# Substitutions in a minibinder against a putative pre-16S rRNA nuclease

The target was a putative pre-16S rRNA nuclease from Chloroflexota.

Target sequence: MRTLGLDVGNRRIGISISDGIGIIASPLGYITRTVQSEDVFAILREAAHHGVGHIIIGIPFLANGSIGEQARLVNKFRCELQAQTDLLISTWDERYSTIEAERLLREVGRKPSREKGKVDAAAAAVILQSYLDQQRS

Starting binder sequence: DDDEDDKAYIIIMLFLLIENLKVLIRFMKKAKDDDDDDDREEKKEIIKIMIENIEKMLKEIIDALQ

In silico complex, binder last:
Amino acid sequence: MRTLGLDVGNRRIGISISDGIGIIASPLGYITRTVQSEDVFAILREAAHHGVGHIIIGIPFLANGSIGEQARLVNKFRCELQAQTDLLISTWDERYSTIEAERLLREVGRKPSREKGKVDAAAAAVILQSYLDQQRS
Amino acid sequence: DDDEDDKAYIIIMLFLLIENLKVLIRFMKKAKDDDDDDDREEKKEIIKIMIENIEKMLKEIIDALQ
Repeated sequence: MRTLGLDVGNRRIGISISDGIGIIASPLGYITRTVQSEDVFAILREAAHHGVGHIIIGIPFLANGSIGEQARLVNKFRCELQAQTDLLISTWDERYSTIEAERLLREVGRKPSREKGKVDAAAAAVILQSYLDQQRS
Repeated sequence: DDDEDDKAYIIIMLFLLIENLKVLIRFMKKAKDDDDDDDREEKKEIIKIMIENIEKMLKEIIDALQ
């Protein structure tokens, strides 16, 4: 049973996936957002297709620890996703990543709209890898 | 621009490659210290899977560089 990692952005949701033993995260793909209910169903379709039992969603708190607008929007998506599935959904506070990982995630979140969703998929892999590394402490 | 996206992708993928190599090295050291033969074969299979994933990641980076 595998784990899915999500980088929930305004235009796209980056998607990553664990190996079957829960050690290595790799980019999987992305979806281009439309309406939230359709985005939720697209994520659940990916989870079912890949035999996923656990979804990790990165939460982008502001550097000072406060809850910004982006973190609120991501949490709204998380709540709607949870309402539509019995899968385990957990959040990952991106500040608990290593310094290098957190810097990369913040840089991705600062960039203007980009055309290539593979950056979003790679960012989702950083989120998932950080989570998996924490679990093996 | 697409050039900035490609740079960002490559930087993130290199970060992931390095992290996966660190995890692999730590796992190999732990496997070397175990003397149970059944655990040794299971750990060899796990190491093979990790190497395959790292090789795929490296290929993605090479393809991104054209």

All structures and binding outcomes described here were predicted computationally rather than measured.

## Variant 1: E4->R, D5->Q, D6->I, I11->L

In the binder's first helix, E4 formed a salt bridge with target K111, D5 hydrogen-bonded to the backbone of target E115 and K116, and D6 paired with target K116. Binder I11 grazed target L104.

With all four replaced, the variant ranked far worse than the starting design, which remained the current lead. It could not be placed reliably on the target. Removing acids beside two target lysines, and adding an arginine, probably spoiled the charge match.

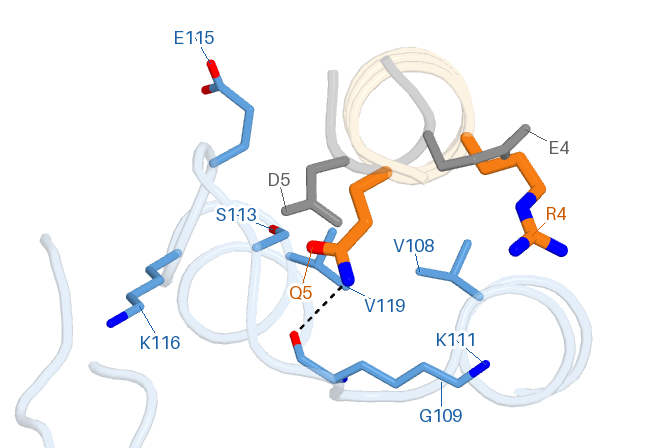
Binder substitutions D5->Q and E4->R near target K111, E115 and K116, with old side chains gray, new ones orange and target residues blue. Dashes in these pictures mark polar contacts in a single prediction; the text follows the consensus of the predictions, so the two can differ.

## Variant 2: D5->A, Y9->E, L16->F, R26->A

Binder D5 held the target backbone, Y9 lay against target K118, V119 and A122, and L16 covered target A125 and V126. Binder R26 had no consistent partner.

These substitutions were predicted to diminish binding greatly and were discarded. No dependable arrangement emerged, so contacts could not identify the cause. A charge at position 9 or a bulkier ring at 16 may have fitted the largely nonpolar surface poorly.

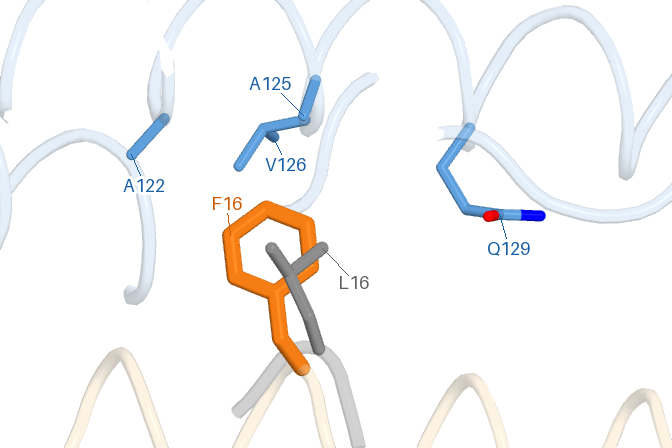
Binder L16->F beside target A122, A125, V126 and Q129.

## Variant 3: D6->K, Y9->F

One substitution reversed the charge of binder D6, the partner of target K116. The other removed the hydroxyl from binder Y9, next to target K118, V119 and A122.

The pair ranked far worse than the current lead, and its position on the target was uncertain. Repulsion between the new lysine and the target's lysines was a plausible cause, although the hydroxyl could also have mattered.

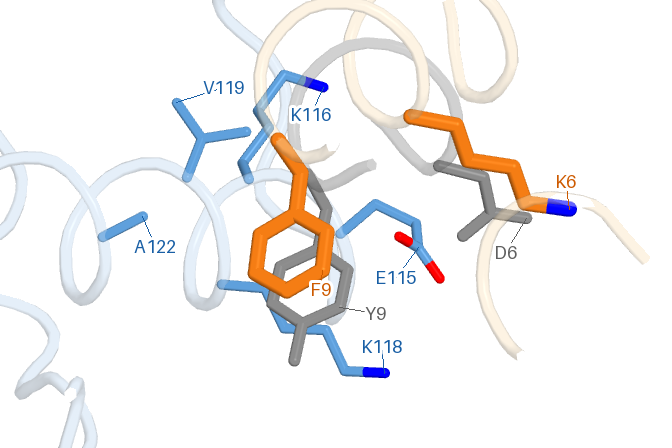
Binder Y9->F and D6->K near target K116, K118, V119 and A122.

## Variant 4: D6->E, A8->L, I46->T, N53->Y

In the binder's first helix, D6 paired with target K116 and A8 touched target V119. In its second, I46 rested on target I21 and N53 on target I24.

This combination was predicted to boost binding and became the current lead, carrying all four substitutions forward. Binder E6 now formed a salt bridge with target K118, while D5 no longer lay against target K116. Binder L8 reached target E107 and V108 as well as V119, T46 retained target I21, and Y53 spanned target D19 and I24. The larger leucine and tyrosine probably covered more surface, but no substitution could be credited alone.

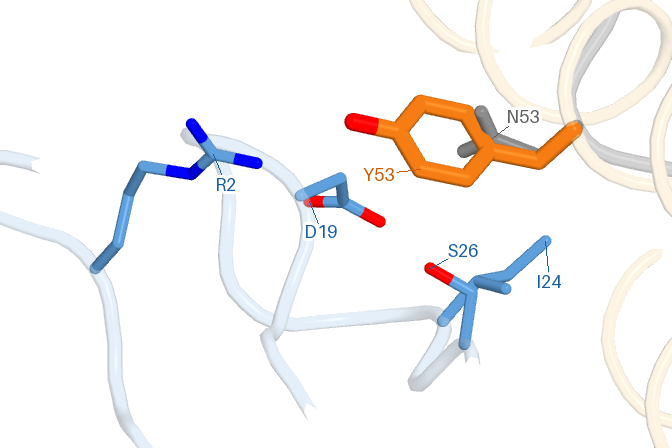
Binder N53->Y among target R2, D19, I24 and S26.

## Variant 5: E6->K, Y9->F, I10->A, M50->V

Binder E6 and Y9 both engaged target K118, I10 had no regular contact, and M50 lay across target I23 and I24.

Predicted binding fell sharply, and the current lead was kept. Binder K6 met target E115 in place of the K118 salt bridge, and V50 reached only target I24. Binder F9 kept the tyrosine's neighbors and A10 stayed off the interface, but E4 lost its bridge to target K111. Lost charge pairs and thinner nonpolar coverage likely both contributed.

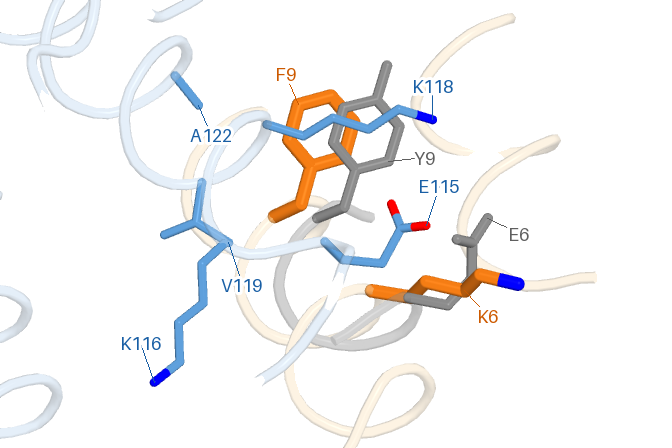
Binder Y9->F and E6->K near target E115, K118, V119 and A122.

## Variant 6: D5->Y, Y53->Q

In the current lead, binder D5 formed salt bridges with target K111 and R114, while Y53 covered target D19 and I24.

The variant ranked worse and was set aside. Binder Y5 hydrogen-bonded to the backbone of target K111 and spread over P112, S113, K116 and V119, whereas binder Q53 only brushed target D19 and I24. The added contacts apparently did not repay the loss of the salt bridges, the ring at 53, or both.

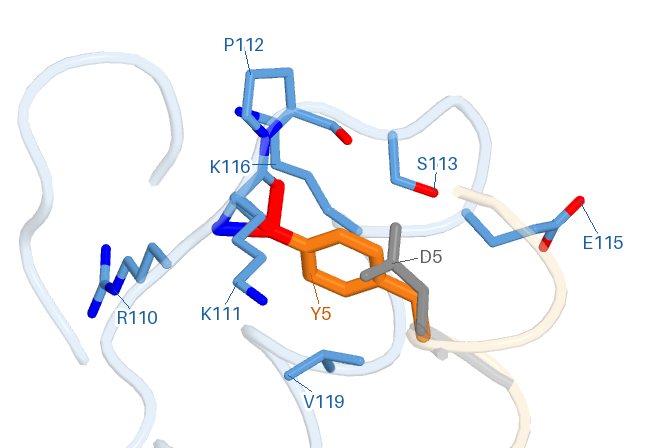
Binder D5->Y beside target K111, P112, S113, K116 and V119.

## Variant 7: E4->P, F15->I, V23->I, I49->V

Binder E4 paired with target K111, and F15 sat among target E100, A101, L104 and V126. Binder V23 lightly touched target I23, Q129 and D133, as I49 did target D19.

Together the substitutions were predicted to diminish binding, so none was retained. Binder P4 lost the salt bridge, and I15 reached only target E100 and A101. Binder I23 remained peripheral, while V49 settled against target D19 and I21. The losses at positions 4 and 15 probably outweighed the gains elsewhere.

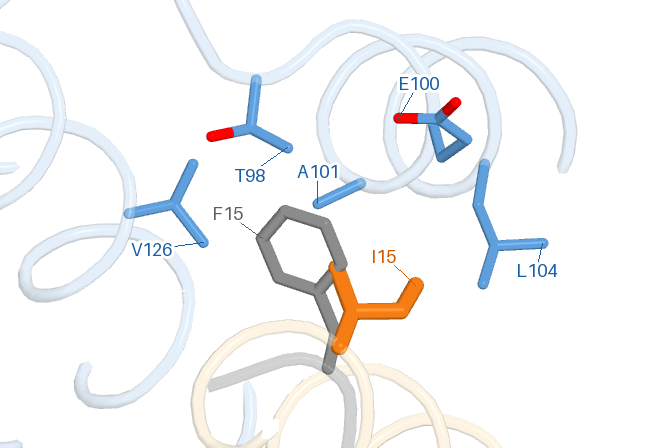
Binder F15->I facing target E100, A101, L104 and V126.

## Variant 8: Y9->E, Y53->D

Acids replaced two binder tyrosines: Y9, which contacted target K118, V119 and A122, and Y53, which contacted target D19 and I24.

Against the current lead, the result ranked far worse. Binder E9 retained only target K118, and D53, though still on target I24, brought a negative charge close to target D19. The salt bridges of binder E4 and E6 also disappeared. Reduced nonpolar contact and charge repulsion offered a reasonable explanation.

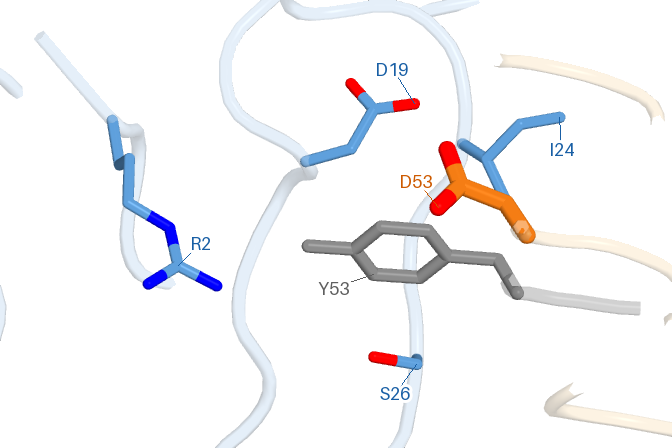
Binder Y53->D near target D19, I24 and S26.

## Variant 9: I49->M, M57->F

Both positions lay in the binder's second helix and made only glancing contact, I49 with target D19 and M57 with target A25 and P27.

The variant ranked better and became the current lead, with both substitutions carried forward. Binder M49 lay against target D19 and I21, and F57 against target S26 and P27. A longer, flexible chain and a flat ring, which often stacks well on proline, seemed to close gaps at the interface. Their separate contributions were not resolved.

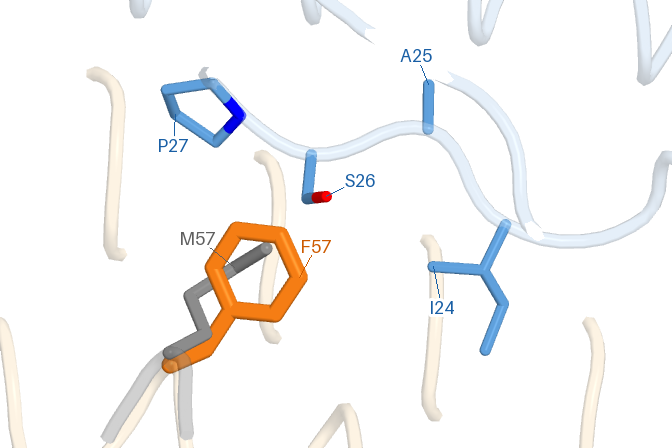
Binder M57->F beside target A25, S26 and P27.

## Variant 10: F15->K, T46->I

Lysine replaced binder F15 amid target E100, A101, L104 and V126. Binder T46, on target I21, reverted to isoleucine.

The changes were predicted to diminish binding substantially and were dropped. Binder K15 gained a salt bridge with target E100 but lost V126. Binder I46 still touched target I21, although M49 lost target D19 and F57 lost target P27. The charge pair was probably poor compensation for removing a ring from a mostly hydrophobic site.

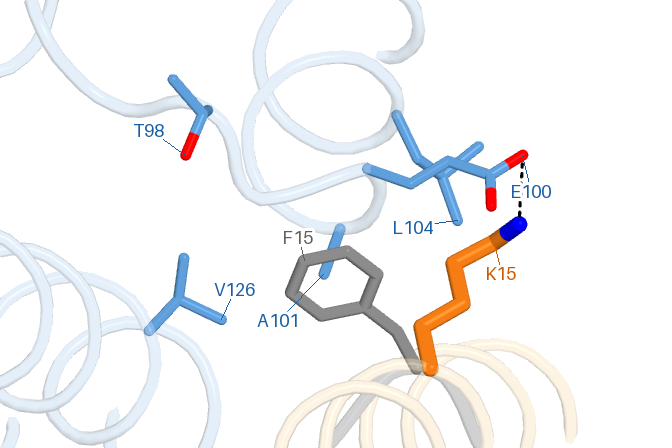
Binder F15->K among target E100, A101, L104 and V126.

## Variant 11: F15->K, E19->Q

Here the same replacement of binder F15, beside target L104 and V126, accompanied neutralization of binder E19, which lay near the like-charged target D133.

This variant also ranked far worse than the current lead. No trustworthy bound structure was obtained, but any relief of repulsion was evidently too small to rescue a design carrying K15.

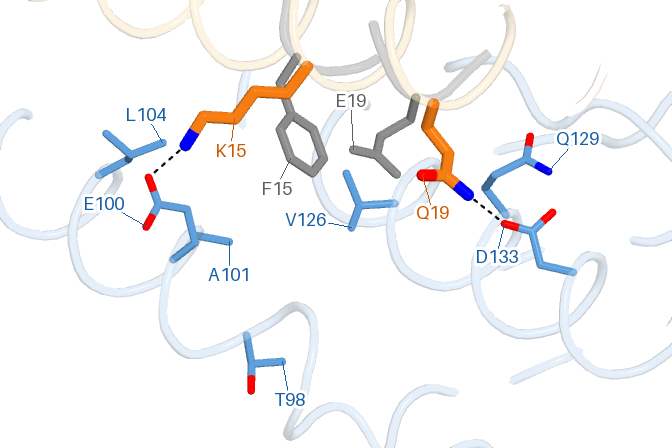
Binder F15->K and E19->Q near target E100, L104, V126 and D133.

## Variant 12: E19->Q, E60->D

Binder E19, near target D133, was neutralized with F15 left in place. Binder E60, which had no persistent target contact, was shortened.

The ranking was essentially unchanged, and the current lead stood. Neither new residue had a steady partner, though binder L16 gained contact with target Q129. The like-charge pair therefore seemed to cost little, and Q19 was unlikely to have caused the preceding variant's decline.

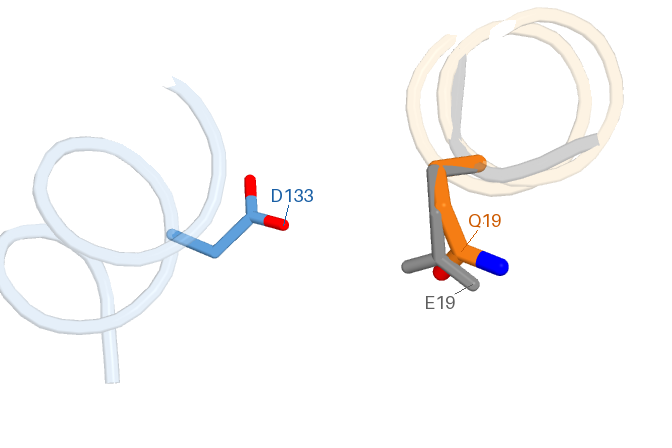
Binder E19->Q opposite target D133.

## Variant 13: F15->K, A64->T

Binder F15, in its site between target E100, A101, L104 and V126, again became lysine. Threonine replaced A64, late in the binder's second helix and without a regular partner.

Predicted binding was greatly diminished relative to the current lead. Binder K15 again bridged to target E100 and lost V126, while T64 skimmed target K118 and E6 lost its salt bridge there. Large declines with three different companions pointed to F15->K as the likely common cause.

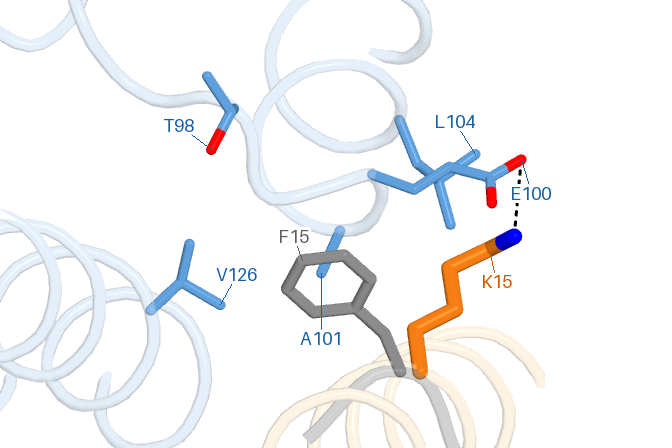
Binder F15->K beside target T98, E100, A101, L104 and V126.

## Variant 14: D5->Y, F15->T

Binder D5 only grazed target S113 and V119 in the current lead, whereas F15 extended from target E100 and A101 to L104 and V126.

The variant ranked far worse and was not kept. Binder Y5 hydrogen-bonded to the backbone of target K111 and leaned on R114 and E115. Binder T15 reached neither target L104 nor V126. Although Y5 may have shared the blame, this suggested that position 15 needed hydrophobic bulk as well as neutrality.

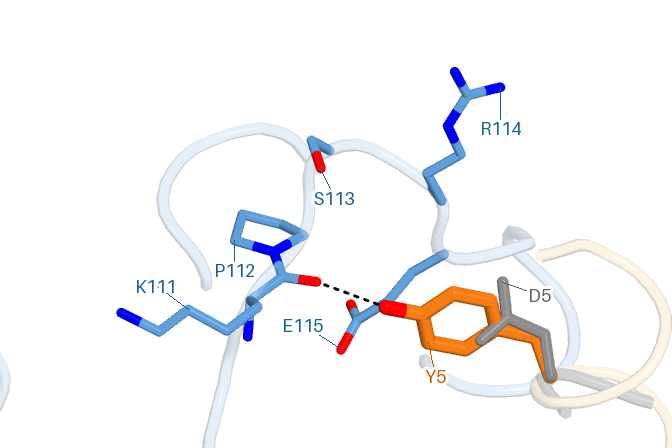
Binder D5->Y near target K111, R114 and E115.

## Variant 15: D2->E, E6->Q, I12->L, L16->F

Binder D2 had no lasting contact, and E6 paired with target K118. Binder I12 rested on target L104 and A122, and L16 on target A125 and V126.

This set ranked far worse than the current lead, with no reliable placement from which to read contacts. Glutamine could not preserve a salt bridge, and reshaping positions 12 and 16 may have disturbed a close fit. Both variants containing L16->F fared badly, but neither isolated it.

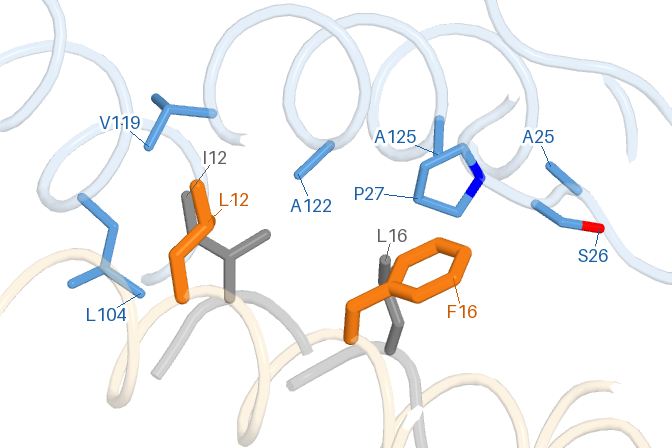
Binder I12->L and L16->F facing target L104, A122 and A125.

## Variant 16: Y9->F, T46->I, Y53->N, K59->E

Binder Y9 contacted target K118, V119 and A122, T46 touched target I21, and Y53 covered target D19, I24 and S26. Binder K59 had no stable partner.

The substitutions were predicted to diminish binding and were rejected. Binder F9 and I46 kept their predecessors' contacts and E59 made none, but N53 retained only target I24. Loss of the ring at 53 was the most visible explanation, though the other changes could not be excluded.

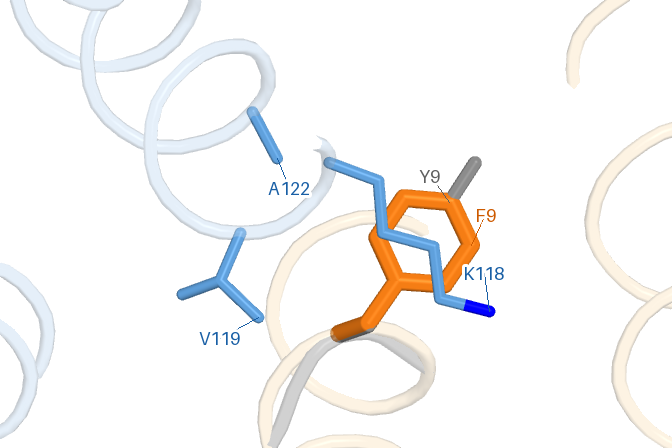
Binder Y9->F against target K118, V119 and A122.

## The final design: D6->E, A8->L, I46->T, I49->M, N53->Y, M57->F

Variant 9 was the best overall. It ranked far better than the starting design, and its interface was predicted with confidence.

Final binder sequence: DDDEDEKLYIIIMLFLLIENLKVLIRFMKKAKDDDDDDDREEKKETIKMMIEYIEKFLKEIIDALQ

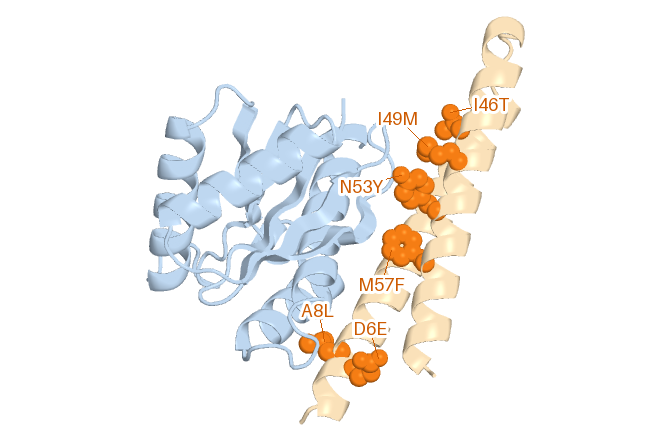
The final complex, with the target pale blue, the binder pale orange and side chains that differ from the start shown as orange spheres.

The predictions favored a hydrophobic face on the binder's first helix, with L8, Y9, I12, F15 and L16 covering the target helices around L104, V119, A122 and V126. The evidence was strongest for phenylalanine at binder position 15, since every variant with a smaller or charged residue there ranked worse. Near the binder's N-terminus, the better designs kept acids facing the target's lysines, notably binder E6 opposite target K118.

On the second helix, the predictions favored long or aromatic side chains along target D19 to P27: methionines at binder positions 49 and 50, tyrosine at 53 and phenylalanine at 57. Either threonine or isoleucine at binder position 46 maintained contact with target I21.

Because substitutions were always made in groups, individual preferences remained inferences. Within that limit, the predictions argued against lysine at binder positions 6 or 15, acids at 9 or 53, phenylalanine at 16, and giving up a well-seated aromatic ring for a new polar contact.